Client: The target is a phosphopantetheine-binding protein from Symbiobacterium, with the sequence MNLKYEALKVIREQVGDRGIGLTTTVAALTEKYETSIEQLVEALESEFGVELSEELVVDAETVGDLCALVARADE

The starting antibody Fv is VH: QVQLKESGPGILQPSQTLSLTCSFSGFSLSKPFYGVSWIRQPSGKGLEWLAHIWSSDSKNYNPSLKSRLKISKDTSNNQVFLKITSVDTADTATYYCVQERKNYWGQGTSVTVSS VL: DIVLTQSPGSLAVSLGQRATISCRASESSPYGRNKLMHWYQQKPGQPPKLLIYRVSNRASGIPDRFSGSGSRTDFTLTINPVEADDVATYYCQQLRGHLLTFGAGTKLEIK

Predicted complex (target, then binder):
């Protein structure tokens, strides 16, 4: 199972746009959709049952960066 | 030191709007992942989450109550507000505000809806 | 909506014995564990206090006689040994889909 890809699916569902890719910036996502970094993180944490580091999340620039944090949360 | 304190009307009548204020110190709603939740507890019963608000102004509501709830904030004055419209006796409870992700709780404020 | 079912609703335990409180979630994450399960203690006239976060981690200042375990849908709070100061109601809590859900609570009494 590729958790990074599964996390991308959660992000796409959260905002209702299958066109969101790993290179999409978090800033662009939150500007285009009425969502926030907190809501994106809530969706990911809830779906995967993990806690993401707030320090690492605020440093994430892209959707890919956020999704990678999910894949590494159990390590 | 983080402190939160709830205030409200104490007593109100059915059909009125309940207005609650959470005043806090030791943190502010100016950075990501700072936020406040409202949770209530009827006397002798369990805890029920109502809503939360983040520094970004993003909000979530308990879906069974969503049509009656409005949460808002005043970042400069370190306050969060909750309104519950069309109250009835089922809304009688102690209301708590809680700092998100840090589990600092206010002491609670008692609200009675009486006819 | 997720439902958290606590059992038992009340529990009477002798001082020095073990108390076990169960919390079952109606759903589990398809990708792993429901690690966002927390336990709270509430003594009469006080707000709830966090005991255990993320299943098994004790909050600051919580003695090691409190422990948590579980995975998927089945979670347990254990108090061993029970002391008089433990008379309280205990709640489990989980975050799922932006919602915070609490169990109905378990009252612990000393017999």
């Amino acid at each position: 199972m590729n958790l990074k890809y599964e996390a991308l699916k959660v992000i796409r569902e959260q905002v209702g746009d299958r066109g969101i890719g790993l290179t999409t910036t978090v800033a662009a996502l939150t500007e285009k959709y009425e969502t926030s970094i907190e809501q994106l993180v809530e969706a990911l944490e809830s779906e995967f049952g993990v806690e993401l580091s707030e320090e690492l999340v605020v440093d994430a620039e892209t959707v890919g960066d956020l999704c990678a944090l999910v894949a590494r949360a159990d390590e | 030191q983080v402190q939160l304190k709830e205030s409200g009307p104490g007593i109100l009548q059915p059909s009125q709007t309940l207005s609650l204020t959470c005043s806090f110190s030791g943190f502010s709603l100016s950075k990501p992942f700072y936020g406040v939740s409202w949770i209530r507890q009827p006397s002798g019963k369990g805890l029920e989450w109502l809503a939360h608000i983040w520094s970004s102004d993003s909000k979530n509501y308990n879906p069974s109550l969503k049509s009656r709830l409005k949460i808002s904030k005043d970042t400069s004055n370190n306050q969060v507000f909750l309104k519950i419209t069309s109250v009835d006796t089922a809304d009688t409870a102690t209301y708590y505000c809680v700092q998100e992700r840090k589990n600092y709780w206010g002491q609670g404020t008692s609200v009675t809806v009486s006819s | 909506d997720i439902v958290l079912t606590q059992s038992p609703g009340s529990l009477a335990v002798s001082l020095g014995q073990r108390a076990t409180i169960s919390c079952r979630a109606s759903e589990s994450s398809p990708y792993g564990r429901n690690k966002l399960m927390h336990w709270y203690q509430q003594k009469p006239g006080q707000p709830p206090k966090l005991l255990i976060y993320r299943v098994s981690n004790r909050a600051s200042g919580i003695p090691d006689r409190f422990s948590g375990s579980g995975s998927r849908t089945d979670f347990t709070l254990t108090i061993n040994p029970v002391e008089a100061d433990d008379v309280a109601t205990y709640y489990c809590q989980q975050l799922r889909g932006h919602l915070l859900t609490f169990g109905a609570g378990t009252k612990l009494e000393i017999k």

Consultant: The structures and binding effects discussed here, however plausible, are computed rather than measured.

Client: Characterise the binding outcome of VH S58I with VL Y31N.

Consultant: Greatly impaired predicted binding. Numbering each chain sequentially, VH S58 hydrogen-bonds to target S36, while VL Y31 hydrogen-bonds to target E6 and packs against E47 and F48. Isoleucine has no hydroxyl and asparagine no ring, so either could explain why no reliable pose emerges.

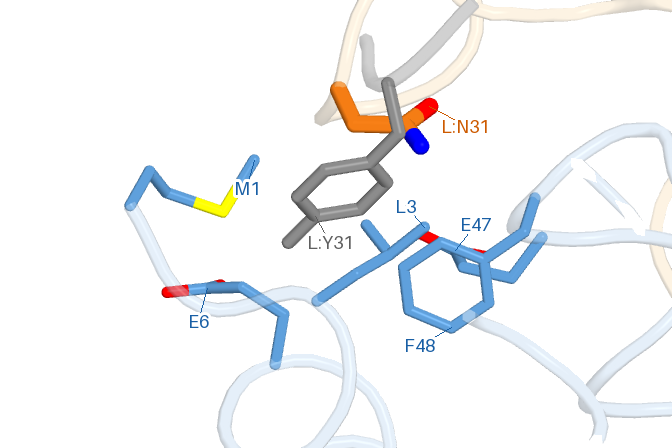
VL Y31N near target E6, E47 and F48, with the old side chain gray, the new orange and target residues blue. Only one of the repeated predictions is pictured each time, with dashes for its possible hydrogen bonds; a bond that most other predictions lack is treated as absent in the text.

Client: Assess whether VL R96H with VL G97N is likely to gain or lose affinity.

Consultant: Likely neither; predicted affinity holds, and the parent stays. VL 96 only grazes target S46 either way, and VL 97 bonds to S46 through its backbone, which asparagine also supplies.

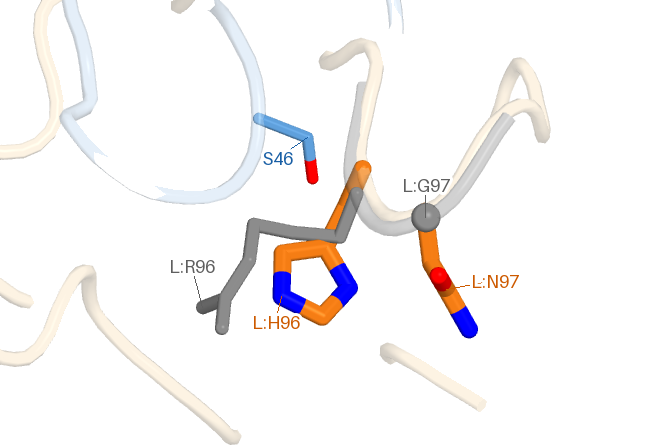
VL R96H and G97N beside target S46.

Client: Classify the effect of VH S58R with VH N60E on binding.

Consultant: Sharply decreased in the prediction, with no dependable pose. VH N60 hydrogen-bonds to target E42, which glutamate would probably repel. Arginine may also crowd the spot where VH S58 meets target S36 and Q39.

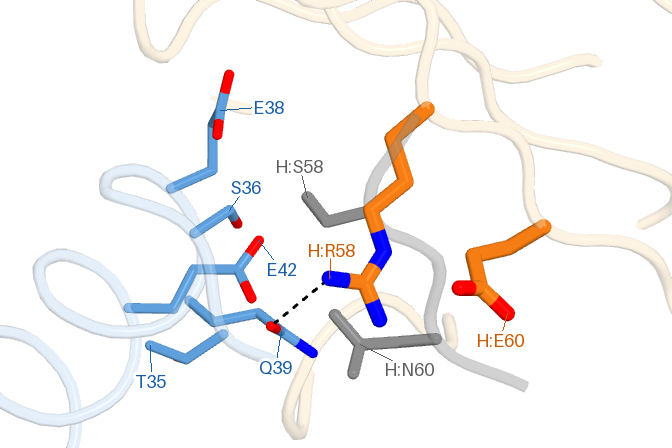
VH S58R and N60E near target S36, Q39 and E42.

Client: What is the outcome of VH W54K with VL N34K?

Consultant: Predicted binding is badly impaired. VL N34 hardly reaches target G49, but VH W54 lies against target E38 and E42 and hydrogen-bonds to E42. The placement becomes uncertain, suggesting that positive charge may not replace a broad ring, even beside acids.

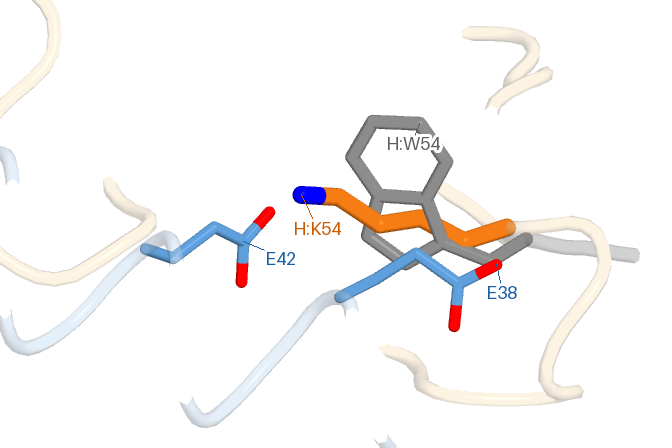
VH W54K, overlaid on the parent's pose, near target E38 and E42.

Client: Is VH W54N with VH S56H likely to gain or lose affinity?

Consultant: Likely to lose a great deal, and no clear pose is predicted. Asparagine lacks the packing surface of VH W54, while histidine replaces the small serine bonded to target E38. Either may unsettle CDR-H2.

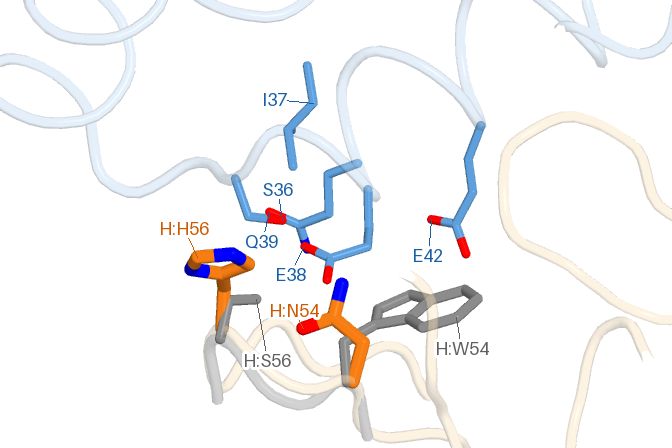
VH W54N and S56H, overlaid on the parent's pose, near target E38 and E42.

Client: How would you classify VL Y31L with VL N34T?

Consultant: Computed binding is greatly decreased, without a settled pose. VL N34 is peripheral, so I suspect the tyrosine: leucine cannot hydrogen-bond to target E6 or offer a flat face to F48.

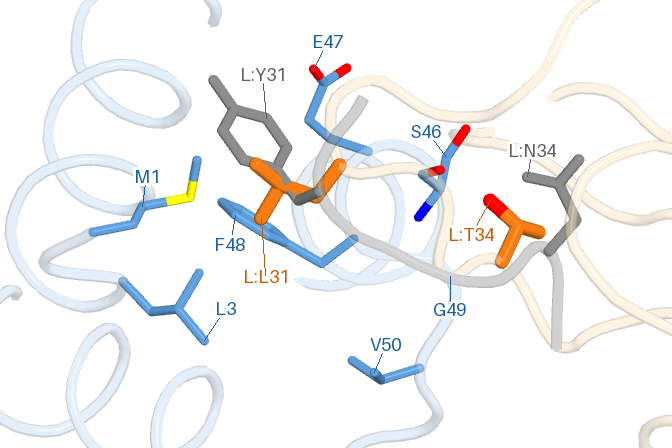
VL Y31L and N34T, overlaid on the parent's pose, near target E47, F48 and G49.

Client: Characterise VH F33S with VL L36N.

Consultant: Severely impaired predicted binding. VH F33 covers a greasy target patch including I37, V41, V57 and V58, and VL L36 rests on target E45 and G49 to E51. Both become polar and smaller, and the lost packing plausibly explains the unresolved pose.

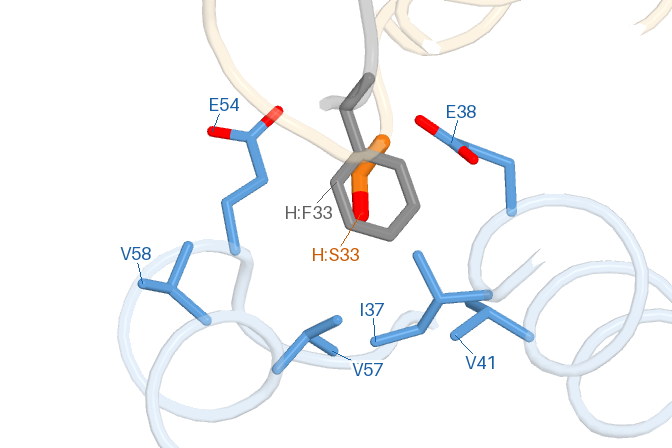
VH F33S near target I37, V41, V57 and V58.

Client: Assess VH S55D with VL Y31F.

Consultant: Expected to lose much affinity, with no trustworthy pose. Aspartate puts a negative charge where VH S55 hydrogen-bonds to target E38. Phenylalanine keeps the VL ring but drops the hydroxyl that can bond to target E6. Their effects cannot be separated.

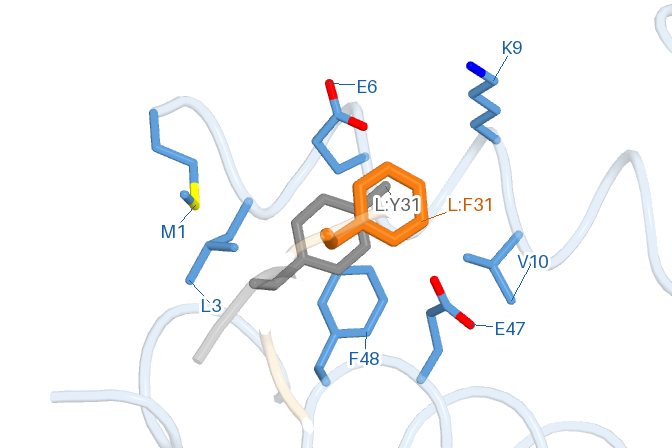
VL Y31F near target E6, E47 and F48.

Client: Classify VH K59T with VL P30K.

Consultant: Predicted binding is essentially unchanged, so the parent stays. Both positions start with only glancing contacts. VH T59 adds a backbone hydrogen bond to target Q39, and VL K30 a salt bridge to target E6. However, VH R101, VL S29 and VL K35 lose their links to target E51, E47 and D74 respectively, which may cancel the gains.

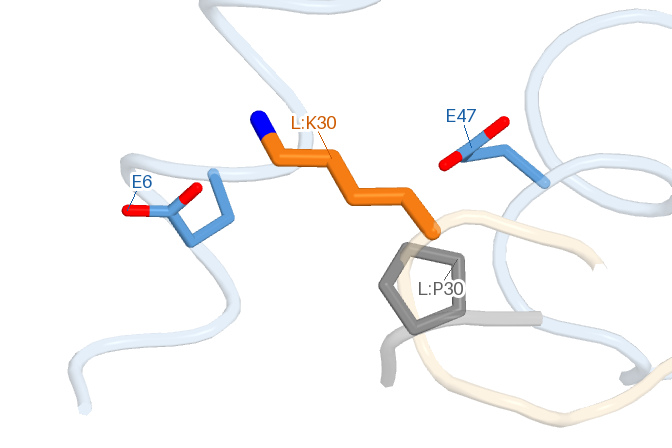
VL P30K near target E6 and E47.

Client: What comes of VH F33R with VH S56H?

Consultant: Heavily impaired binding is predicted, and the docking is uncertain. Arginine brings charge to the hydrophobic target patch under VH F33, and histidine again replaces a serine bonded to target E38. Both could be costly.

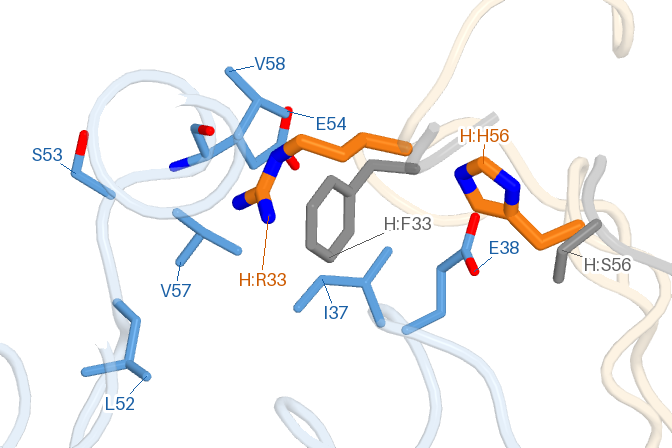
VH F33R and S56H, overlaid on the parent's pose, near target I37, E38 and V57.

Client: Would VH F33Y with VH S55D gain or lose affinity?

Consultant: Likely to lose heavily; no convincing pose is predicted. Tyrosine adds only a hydroxyl, though one that may sit poorly among the target's valines. Aspartate beside target E38 could account for the loss alone.

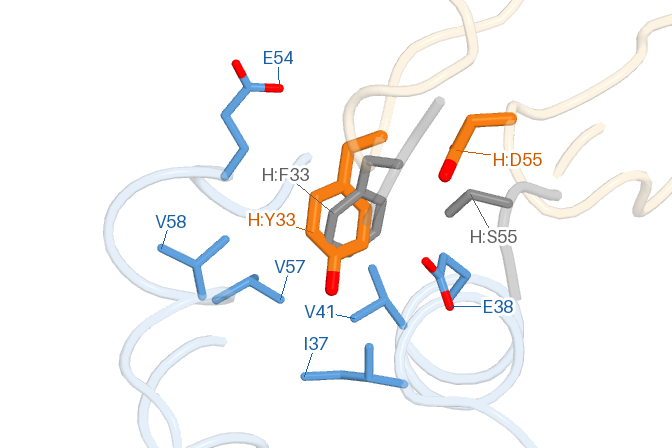
VH F33Y and S55D near target E38, V41 and V57.

Client: Classify VH S56H with VL K35R.

Consultant: Strongly decreased predicted binding, without a defined pose. VL K35 pairs with target D74 and bonds through its backbone to G49, and arginine could in principle do both. VH S56H has now appeared in three poor designs, making bulk beside target E38 the likelier cause.

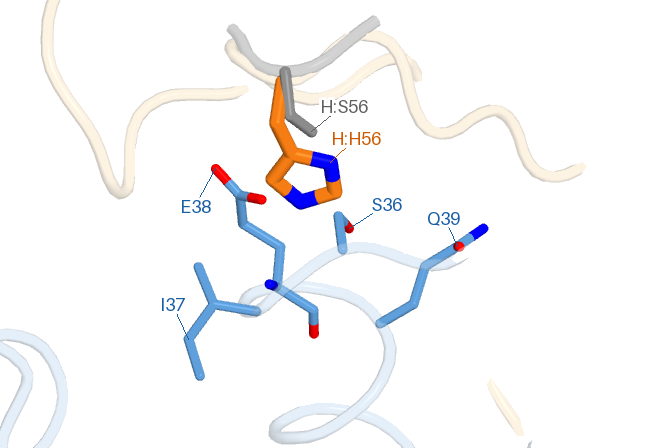
VH S56H, overlaid on the parent's pose, near target S36 and E38.

Client: Characterise VL S29K with VL R54K.

Consultant: Impaired predicted binding. VL K54 preserves the salt bridge to target E51, but VL K29 loses serine's hydrogen bond to the target E47 backbone and finds no steady partner. VL Y31 gains target L3 but slips off E47, and VH R101 stops packing on target E54. The lost serine may be the larger cost.

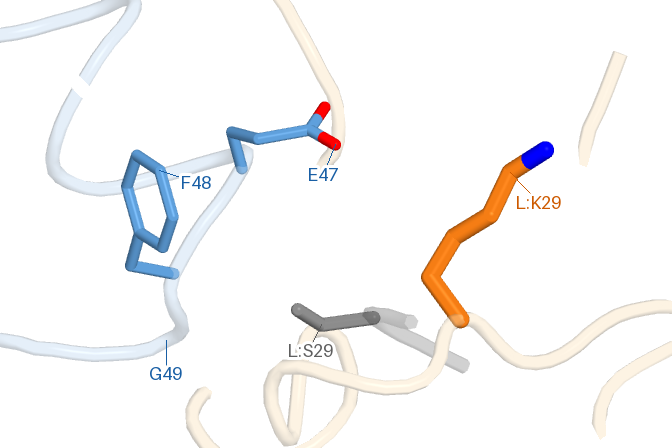
VL S29K near target E47, F48 and G49.

Client: Assess VL S29I with VL Y31M.

Consultant: Likely to lose considerable affinity, with no firm pose computed. Neither side chain can reproduce the hydrogen bonds to target E47 and E6, and methionine also gives up the ring against F48.

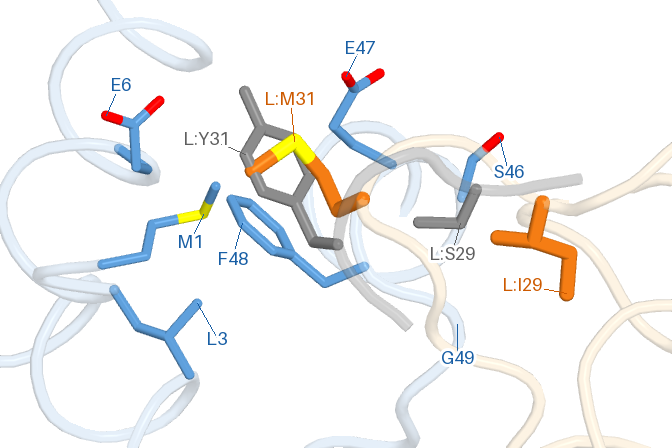
VL S29I and Y31M near target E6, E47 and F48.

Client: Classify VL N34S with VL L36A.

Consultant: Predicted binding is increased, and this becomes the parent. VL 34 stays marginal, while alanine gives up leucine's packing and just brushes target S46 and G49. Elsewhere, VL Y31 gains target V10 and VL K35 pairs with target E47. VH N60 switches from target E42 to Q39, and VH W54 and VH S55 lose hydrogen bonds. Smaller side chains may let the antibody settle differently, though neither change is isolated.

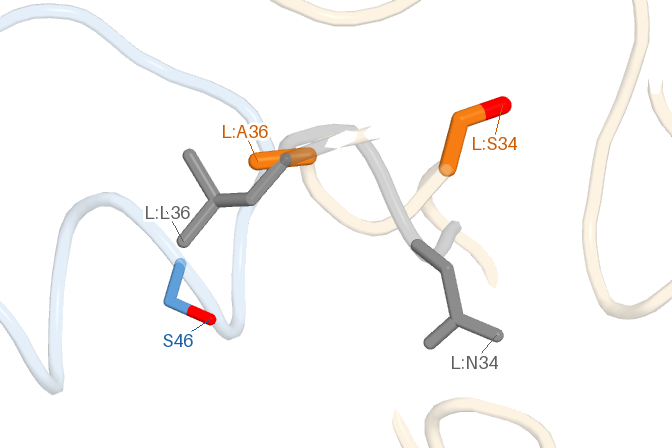
VL N34S and L36A near target S46, with the old binder overlaid on the new pose.

Client: On that parent, what is the outcome of VL G97L with VL H98N?

Consultant: Improved predicted binding, so both carry forward. VL G97 now scarcely reaches target E42, whereas leucine packs against target E13 and Q14, probably filling unused space. VL N98 drops histidine's hydrogen bond to target E42 but still bonds to Q14 and now to the Q39 backbone. VH K59 gains a backbone bond to target Q39, though VL S29 and VL K35 lose links to target E47.

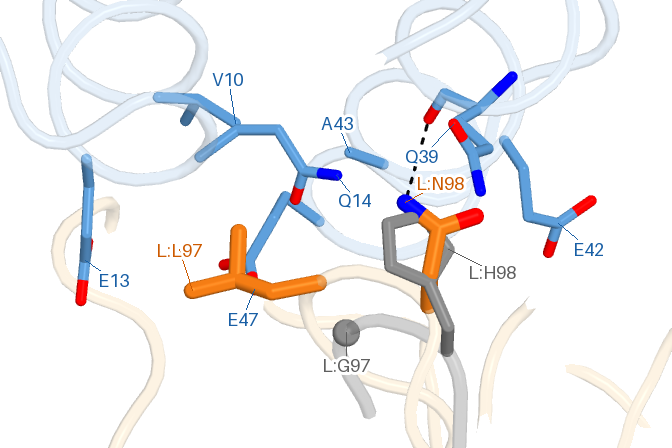
VL G97L and H98N near target E13, Q14, Q39 and E42.

Client: Is VH P32H with VH S55Y likely to gain or lose affinity?

Consultant: Predicted to lose substantially, so the parent stays. Both original residues only skim target E38. Histidine adds hydrogen bonds to target E38 and E54, but tyrosine finds no steady contact. VH F33 and VH S56 lose their backbone bonds to target E38, and VH E100 comes close to the like-charged target E42. These costs apparently outweigh the additions.

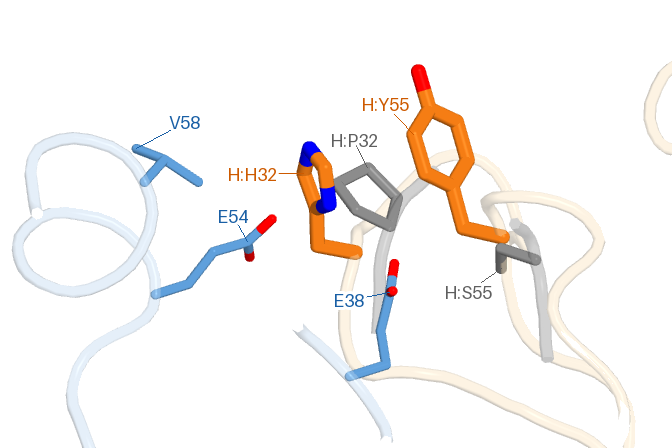
VH P32H and S55Y near target E38, E54 and V58.

Client: Classify VL K35R with VL L95K.

Consultant: Increased predicted binding, and both are kept. VL 35 trades packing on target F48 and G49 for a salt bridge to E47. VL L95 lay against target E42 and S46; lysine still packs on E42 and adds a salt bridge. Matching these acids probably helps, although VL R96 loses its own bridge to target E47. The result also supports suspecting VH S56H earlier, albeit on a different parent.

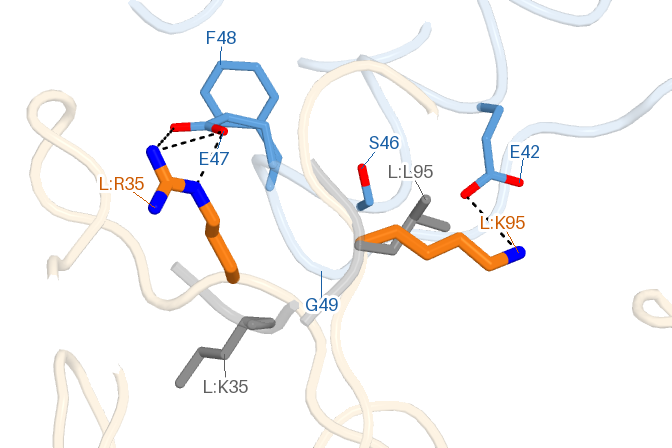
VL K35R and L95K near target E42, S46 and E47.

Client: Which design is best overall?

Consultant: This last one, predicted to bind far better than the start and with a confidently modelled interface. It carries VL N34S, K35R, L36A, L95K, G97L and H98N: VH: QVQLKESGPGILQPSQTLSLTCSFSGFSLSKPFYGVSWIRQPSGKGLEWLAHIWSSDSKNYNPSLKSRLKISKDTSNNQVFLKITSVDTADTATYYCVQERKNYWGQGTSVTVSS VL: DIVLTQSPGSLAVSLGQRATISCRASESSPYGRSRAMHWYQQKPGQPPKLLIYRVSNRASGIPDRFSGSGSRTDFTLTINPVEADDVATYYCQQKRLNLLTFGAGTKLEIK

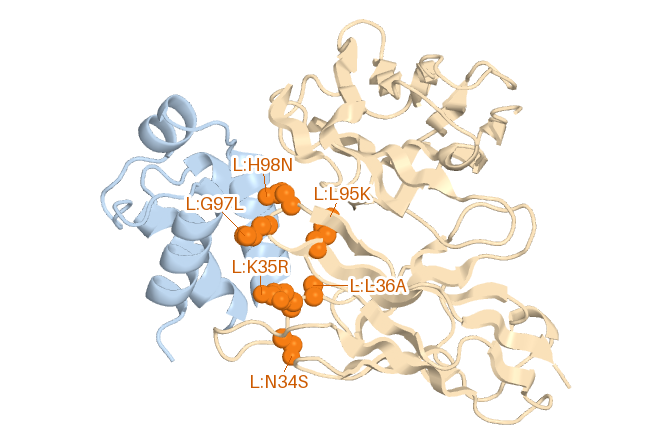
The final complex, with the target pale blue, the binder pale orange and changed side chains as orange spheres.

Client: What does this target want from a binder?

Consultant: The predictions favor aromatic anchors surrounded by well-placed positive charges. VH F33 covers target I37, V41 and V57, VH W54 lies on target E38 and E42, and VL Y31 rests on target V10, E47 and F48. Among the charges, VH R101 meets target E45 and E54, while VL R33, R35, R54, K95 and R96 meet target D74, E47, E51, E42 and E13 respectively.

They also favor small polar residues at VH 56, 58 and 60 for target E38, S36 and Q39, serine at VL 29, small side chains at VL 34 and 36, and leucine and asparagine at VL 97 and 98 beside target Q14.

They argue against replacing the rings, putting acids or bulk in CDR-H2, or adding contacts at the expense of existing ones. Because every change comes paired, these preferences for individual positions remain inferences.